The starting design is a 79-residue minibinder that lies with its third and fourth helices against a bacterial acyl carrier protein.

Target sequence: MSASQQPPTSSADATAREISEWLKKYMSELLSLPASDINTATTFDRYGLDSSAAVGMTGDLGDWLGIEVDTAAPYEHPTIEKLSRALASDKRLLARRAAQAGKATGS

Starting design: LFHIIYYLYEKVKRAESPSEFPREDVKALLGDYFTEKEIDIAVSILREGVEQGDPEKAYRALLYMGRLAERRLARAANN

The two are predicted to dock like this:
């Protein structure tokens, strides 16, 4: 069943949380750590995420979100917290999600 | 662009030291396609591939960067 009719109190905050949870799961699987051990304020570099893994993460993240995530993004926003908030404000993502919501009002 | 990325991948496979990938050489090869930040990232990826003995990991990352650069250039060409 779809839950698209019951948005949270702030769509930007909800989007940031969604991206943060995705990133926590991604880091958990990549590093073989429990997701509960992933601190969203710790830098990707401190977790030992090298450049090739960071680029791979941005590629997978972009595929999930349906936008092109800049390969520099995890360097400009070096924690899960910062990256998720930056992408939640991304105009391309907002436009894409607005278009998806508009499809529900339909023809 | 993808022939350049393949050339760099083959060079990583044969390299004995990360110093075989100075930034100026990488920029000379990729500078028409990649931004300055992307060149910095590509240098790191190439050196990591040598240090870790994992050229395949480096190649996959460079391929993604190449796909983004190609799409960016295609959009610019349509304007």
């Amino acid at each position: 069943m779809s839950a698209s009719q019951q948005p949270p109190t702030s769509s930007a905050d909800a989007t940031a949380r969604e991206i943060s949870e995705w990133l926590k799961k991604y880091m958990s699987e990549l590093l073989s750590l429990p997701a509960s051990d992933i601190n969203t304020a710790t830098t990707f570099d401190r977790y030992g995420l090298d450049s090739s893994a960071a680029v791979g993460m941005t590629g997978d993240l972009g595929d999930w979100l349906g936008i092109e995530v800049d390969t520099a993004a995890p360097y400009e926003h070096p924690t899960i917290e910062k990256l998720s908030r930056a992408l939640a404000s991304d105009k391309r993502l907002l436009a894409r999600r607005a278009a998806q919501a508009g499809k529900a009002t339909g023809s | 662009l993808f022939h350049i990325i393949y050339y760099l991948y083959e060079k990583v496979k044969r390299a004995e030291s990360p110093s075989e990938f100075p930034r100026e050489d990488v920029k000379a090869l990729l500078g028409d396609y990649f931004t300055e930040k992307e060149i910095d990232i590509a240098v790191s990826i190439l050196r990591e591939g040598v240090e870790q003995g994992d050229p395949e990991k480096a190649y996959r990352a460079l391929l993604y960067m190449g796909r983004l650069a190609e799409r960016r250039l295609a959009r610019a060409a349509n304007n």

All structures and binding changes described here are computational predictions, and none has been checked by measurement.

From helix 3, binder I41 rests on target A72 and Y75, while binder E48 hydrogen-bonds to target S51 and S52. From helix 4, binder A61, Y64 and M65 gather around target V55. Salt bridges join binder K37 to target E76, binder K57 to target D50, and binder R71 and R75 to target E68. Each design is compared with the parent sequence, the best one so far.

Predicted binding after Y64→F is sharply reduced. The binder's tyrosine lies against target V55, T58, G59 and T71 and hydrogen-bonds to the backbone of V69. Phenylalanine keeps the ring but lacks the hydroxyl, and the design cannot be placed reliably on the target. A polar tip may matter here. The parent sequence stays.

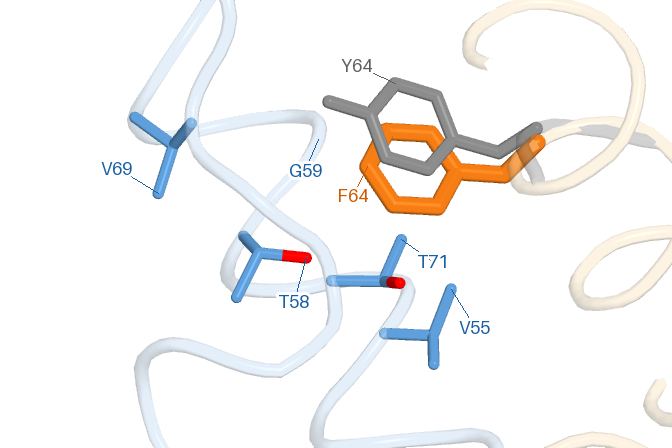
Y64→F overlaid on the parent's pose near target V55, T58, G59, V69 and T71, with the old side chain gray, the new one orange and target residues blue. These views use one predicted model apiece and draw its polar contacts as dashes; the text follows the consensus of the predictions, so the two can differ.

Assuming the binder acquires K57→R + Y64→R, the complex is expected to be more stable. R57 keeps the lysine's salt bridge to target D50 and its contact with S52, but leaves A53. R64 still covers target V55 and G59, trading the tyrosine's other contacts for a hydrogen bond to the G59 backbone and a salt bridge to D60. Arginine's long stem and charged tip plausibly suit this partly greasy, partly acidic surface, though neither substitution is tested alone. Both enter the parent sequence.

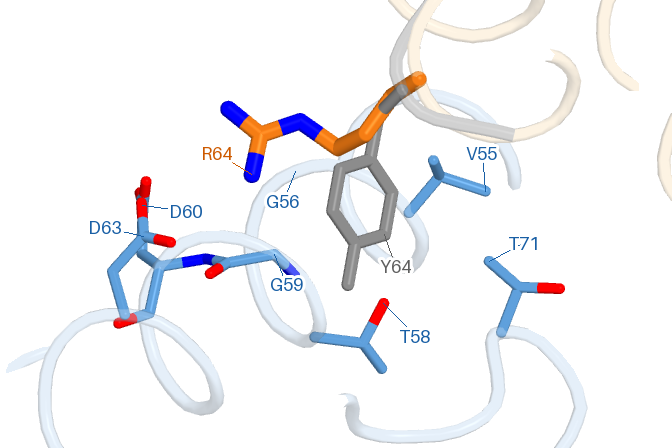
Y64→R beside target V55, G59, D60 and T71.

The L68→Q change seems to help predicted binding. The binder's leucine only leans on target E68, whereas glutamine also reaches D70 and hydrogen-bonds to the backbone of V69 and T71. An amide can pair with a loop's exposed backbone as leucine cannot, which probably explains the gain. Binder M65 also recovers a contact with target T71 lost in the previous design, while R64 gives up its bond to G59. Q68 is carried forward.

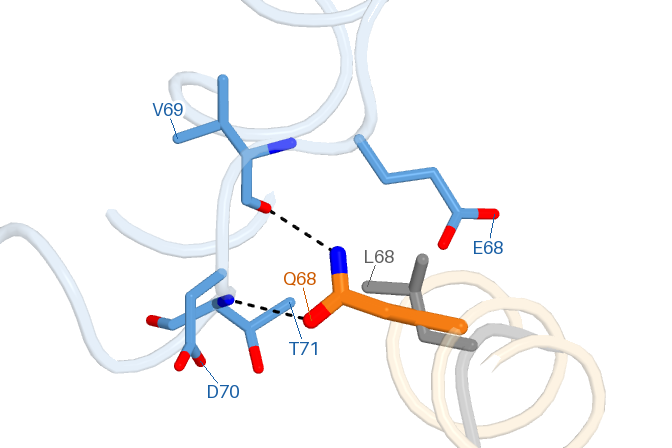
L68→Q against target E68, V69, D70 and T71.

With E16→K + R75→W, modelled binding improves. Binder position 16, in a loop, has no lasting contact with the target before or after. W75 has none either, and the arginine's salt bridge to target E68 is gone. The contacts do not explain the gain, and neither substitution can be credited separately. Both join the parent sequence.

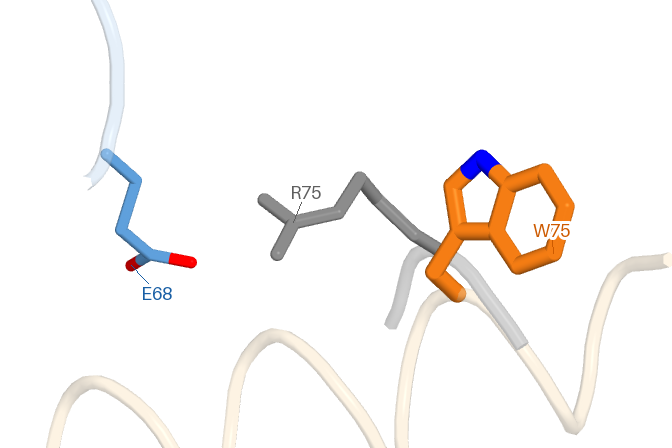
R75→W with target E68.

Should the binder acquire K37→F, the complex is predicted to be less stable. In the parent sequence, binder K37 now rests on target Y75, while phenylalanine merely grazes A72 and E76. A flexible, positive side chain may suit this acidic edge better than a rigid ring. K37 is retained.

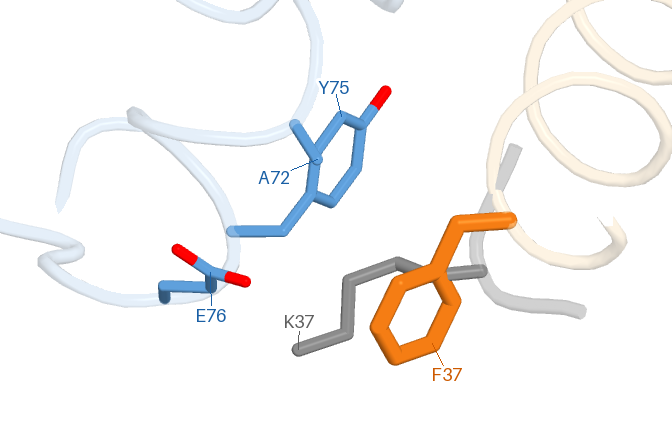
K37→F near target A72, Y75 and E76.

The E38→V change appears to hurt predicted binding badly. Binder E38 sits close to target D70, so removing its charge might be expected to relieve repulsion. Valine makes no consistent contact, however, and the contacts leave the loss unexplained. Its weaker preference for helices is one possible cause. E38 stays.

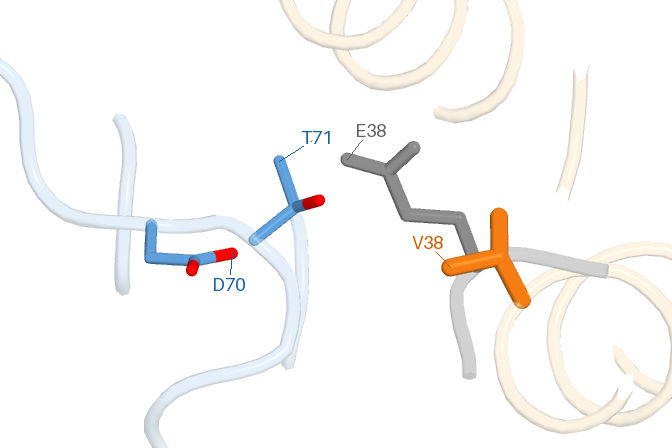
E38→V near target D70 and T71.

Computed binding after S44→A + Q68→K falls steeply. Binder position 44 only brushes target S51 with either residue. K68 keeps the hydrogen bond to the target's V69 backbone but loses the one to T71, along with the packing on E68 and D70. New contacts from binder I41 to target T71, and from binder R64 to target G56 and D60, evidently do not compensate. The weakened hold on the loop is the likelier cause, and the pair is dropped.

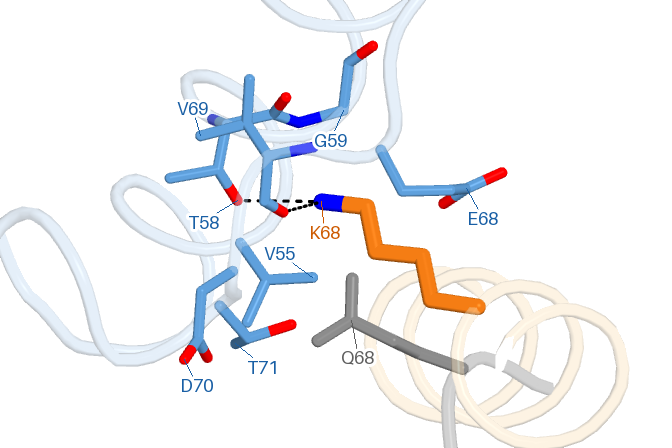
Q68→K beside target E68, V69, D70 and T71.

If the binder takes on R57→L + R71→K, the modelled complex is much less stable. L57 still touches target S52 but cannot form the salt bridge to D50, and binder E48 loses a hydrogen bond to S52. K71 preserves the bridge to target E68. That points toward the lost charge at 57, although the pairing prevents a firm assignment. Both arginines remain.

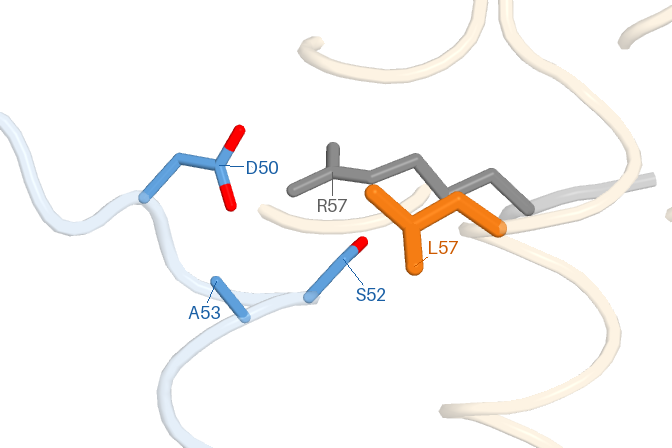
R57→L near target D50, S52 and A53.

The Q68→K change on its own looks very damaging to predicted binding. This time the lysine forms a salt bridge with target E68 and keeps the V69 backbone bond, but again loses the bond to T71. Lysine can only donate hydrogen bonds, while glutamine both donates and accepts, so the loop seems to reward backbone pairing over opposite charge. This substitution could by itself account for the earlier loss alongside S44→A. Q68 is kept.

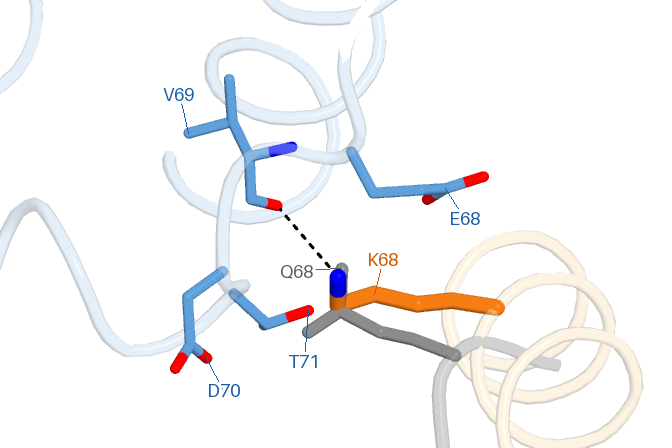
Q68→K with target E68, V69, D70 and T71.

Predicted binding after A58→V + A61→Y is greatly reduced. In the parent sequence, binder A58 skims target S52, and A61 fits against S52 and V55. With the larger residues, no dependable pose emerges. Tyrosine probably overfills the space where the two helices meet, though valine may contribute. Both alanines stay.

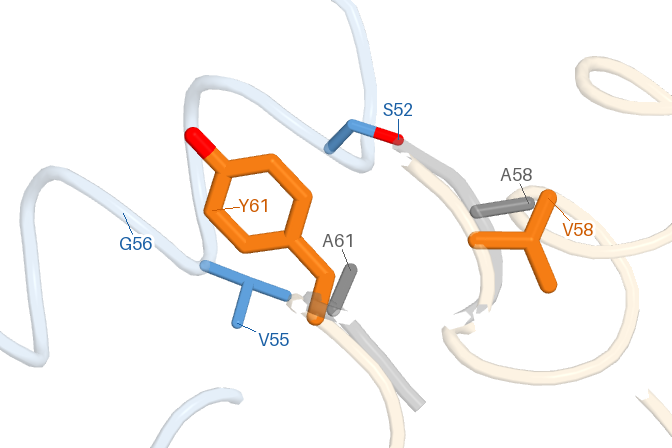
A58→V + A61→Y near target S52, V55 and G56.

Given R57→E + Q68→L, the complex is expected to be far less stable. The binder has no convincing placement, so new contacts cannot be read. Glutamate would face target D50 with a like charge where arginine forms a salt bridge, and leucine cannot make glutamine's bonds to the V69 and T71 backbone. Either could be costly, and neither is adopted.

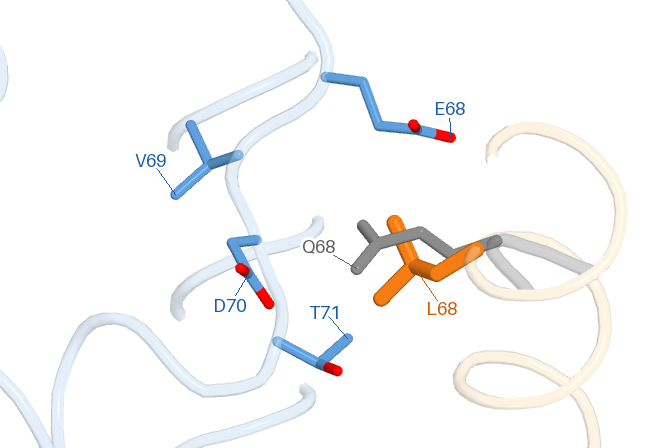
Q68→L overlaid on the parent's pose beside target E68, V69, D70 and T71.

The S44→L + Q68→D change seems to do serious harm to modelled binding. L44 touches target S51 as lightly as serine does, adding only a graze of Y75. D68 loses glutamine's hold on the loop, perhaps because it is shorter and is repelled by target E68 and D70. Binder R64 regains its bridge to target D60, but A61 slips off target V55, M65 leaves T71, and E48 loses a bond to S52. The parent sequence is unchanged.

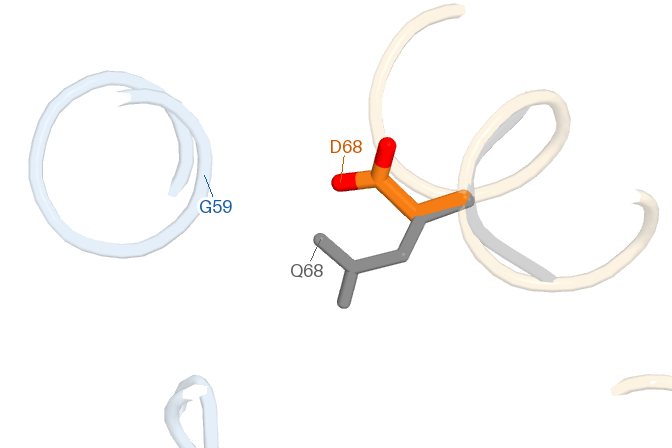
Q68→D with target G59, the parent binder overlaid on the new pose.

With E38→I + R64→S, computed binding drops heavily, and the pose is too uncertain to interpret. Serine is polar but probably too short to cover target V55 and G59 as arginine does. Isoleucine replaces the binder glutamate near target D70 with a branched hydrophobic residue, much like the valine that fared poorly there. Either may be responsible, and both are discarded.

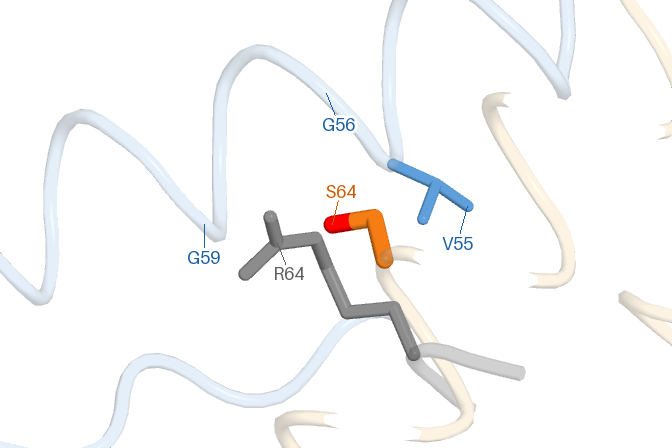
R64→S near target V55, G56 and G59.

Supposing the binder acquires E48→A + R71→K, the predicted complex is less stable. Binder E48 hydrogen-bonds to the backbone of target S51 and S52 and to the S52 side chain, a good arrangement for a carboxylate at the start of a helix. Alanine loses all of this, and K71 now only brushes target E68. Binder S44 picks up a hydrogen bond to target S51, which may soften the loss. Neither substitution is kept.

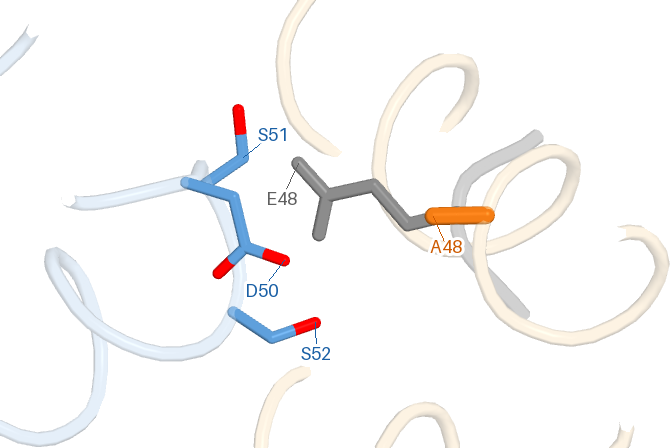
E48→A near target D50, S51 and S52.

The I41→L + E48→R change appears to hurt predicted binding severely, and no trustworthy pose results. Arginine would complement the charge of target D50, but it cannot accept the hydrogen bonds that glutamate takes from S51 and S52. Leucine may also fit target A72 and Y75 less well than isoleucine. The two effects cannot be separated, and the parent sequence stands.

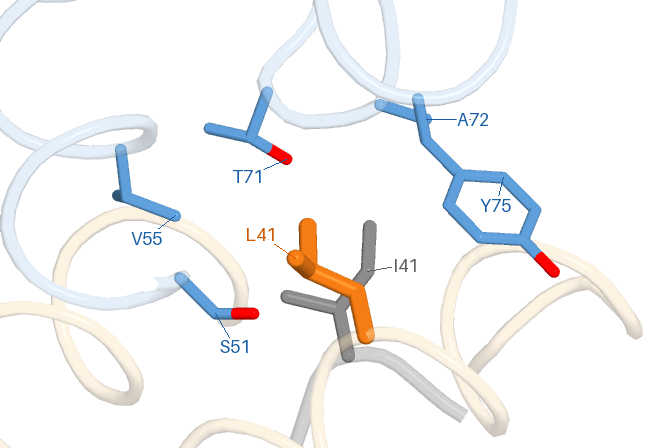
I41→L near target T71, A72 and Y75.

Modelled binding after I41→K + I45→L is much weaker. In the parent sequence, binder I41 sits on target A72 and Y75, and I45 on S51; the new design finds no well-defined position. Lysine would put a charge on a largely hydrophobic patch, the more obvious liability, though leucine's different branching could also matter. Both isoleucines remain.

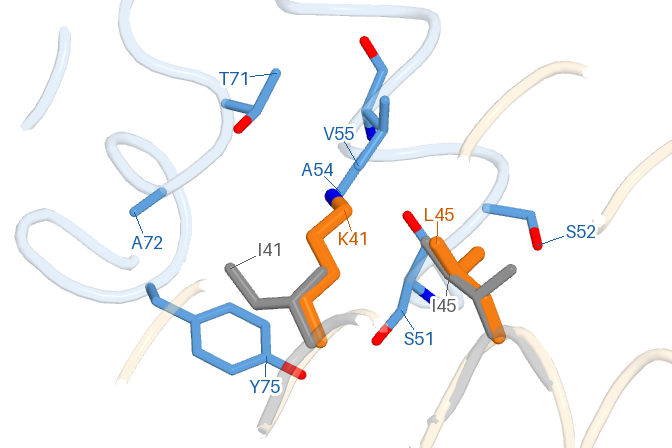
I41→K + I45→L overlaid on the parent's pose near target S51, V55, A72 and Y75.

The best design overall carries E16→K + K57→R + Y64→R + L68→Q + R75→W. It is predicted to bind far better than the starting design, and its interface is modelled with confidence.

Final design: LFHIIYYLYEKVKRAKSPSEFPREDVKALLGDYFTEKEIDIAVSILREGVEQGDPERAYRALLRMGRQAERRLAWAANN

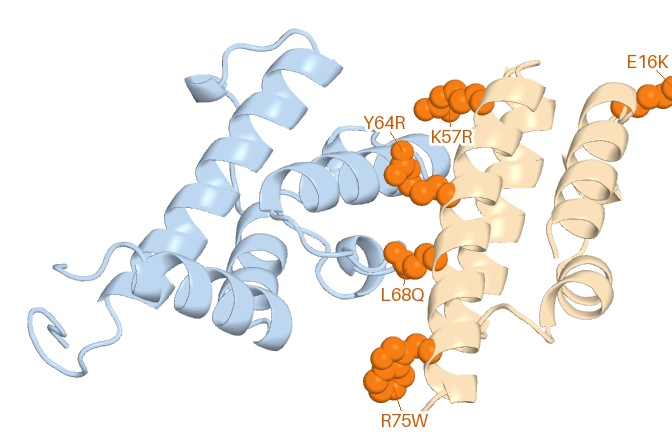
The whole final complex, with the target pale blue, the binder pale orange and the side chains that differ from the start as orange spheres.

For this target, the predictions favor a snug center surrounded by specific polar contacts. The clearest preference is glutamine at binder 68, paired with the backbone of target V69 and T71. Binder 64 appears to need a long side chain with a polar tip across target V55 and G59. Evidence from paired substitutions favors a positive residue at binder 57 facing target D50, glutamate at 48 for target S51 and S52, a small residue at 61, and isoleucines at 41 and 45. Binder Q52, M65 and R71 keep their respective contacts with target D50, V55 and E68, though their roles are not isolated.

The predictions argue against lysine or leucine at binder 68, phenylalanine at 37 or 64, valine at 38 and, less directly, bulk at 61 or charge at 41. Charge matching alone is a poor guide on this acidic surface: the favored design keeps binder E38 and E48 beside target aspartates and gives up the salt bridge from binder 75.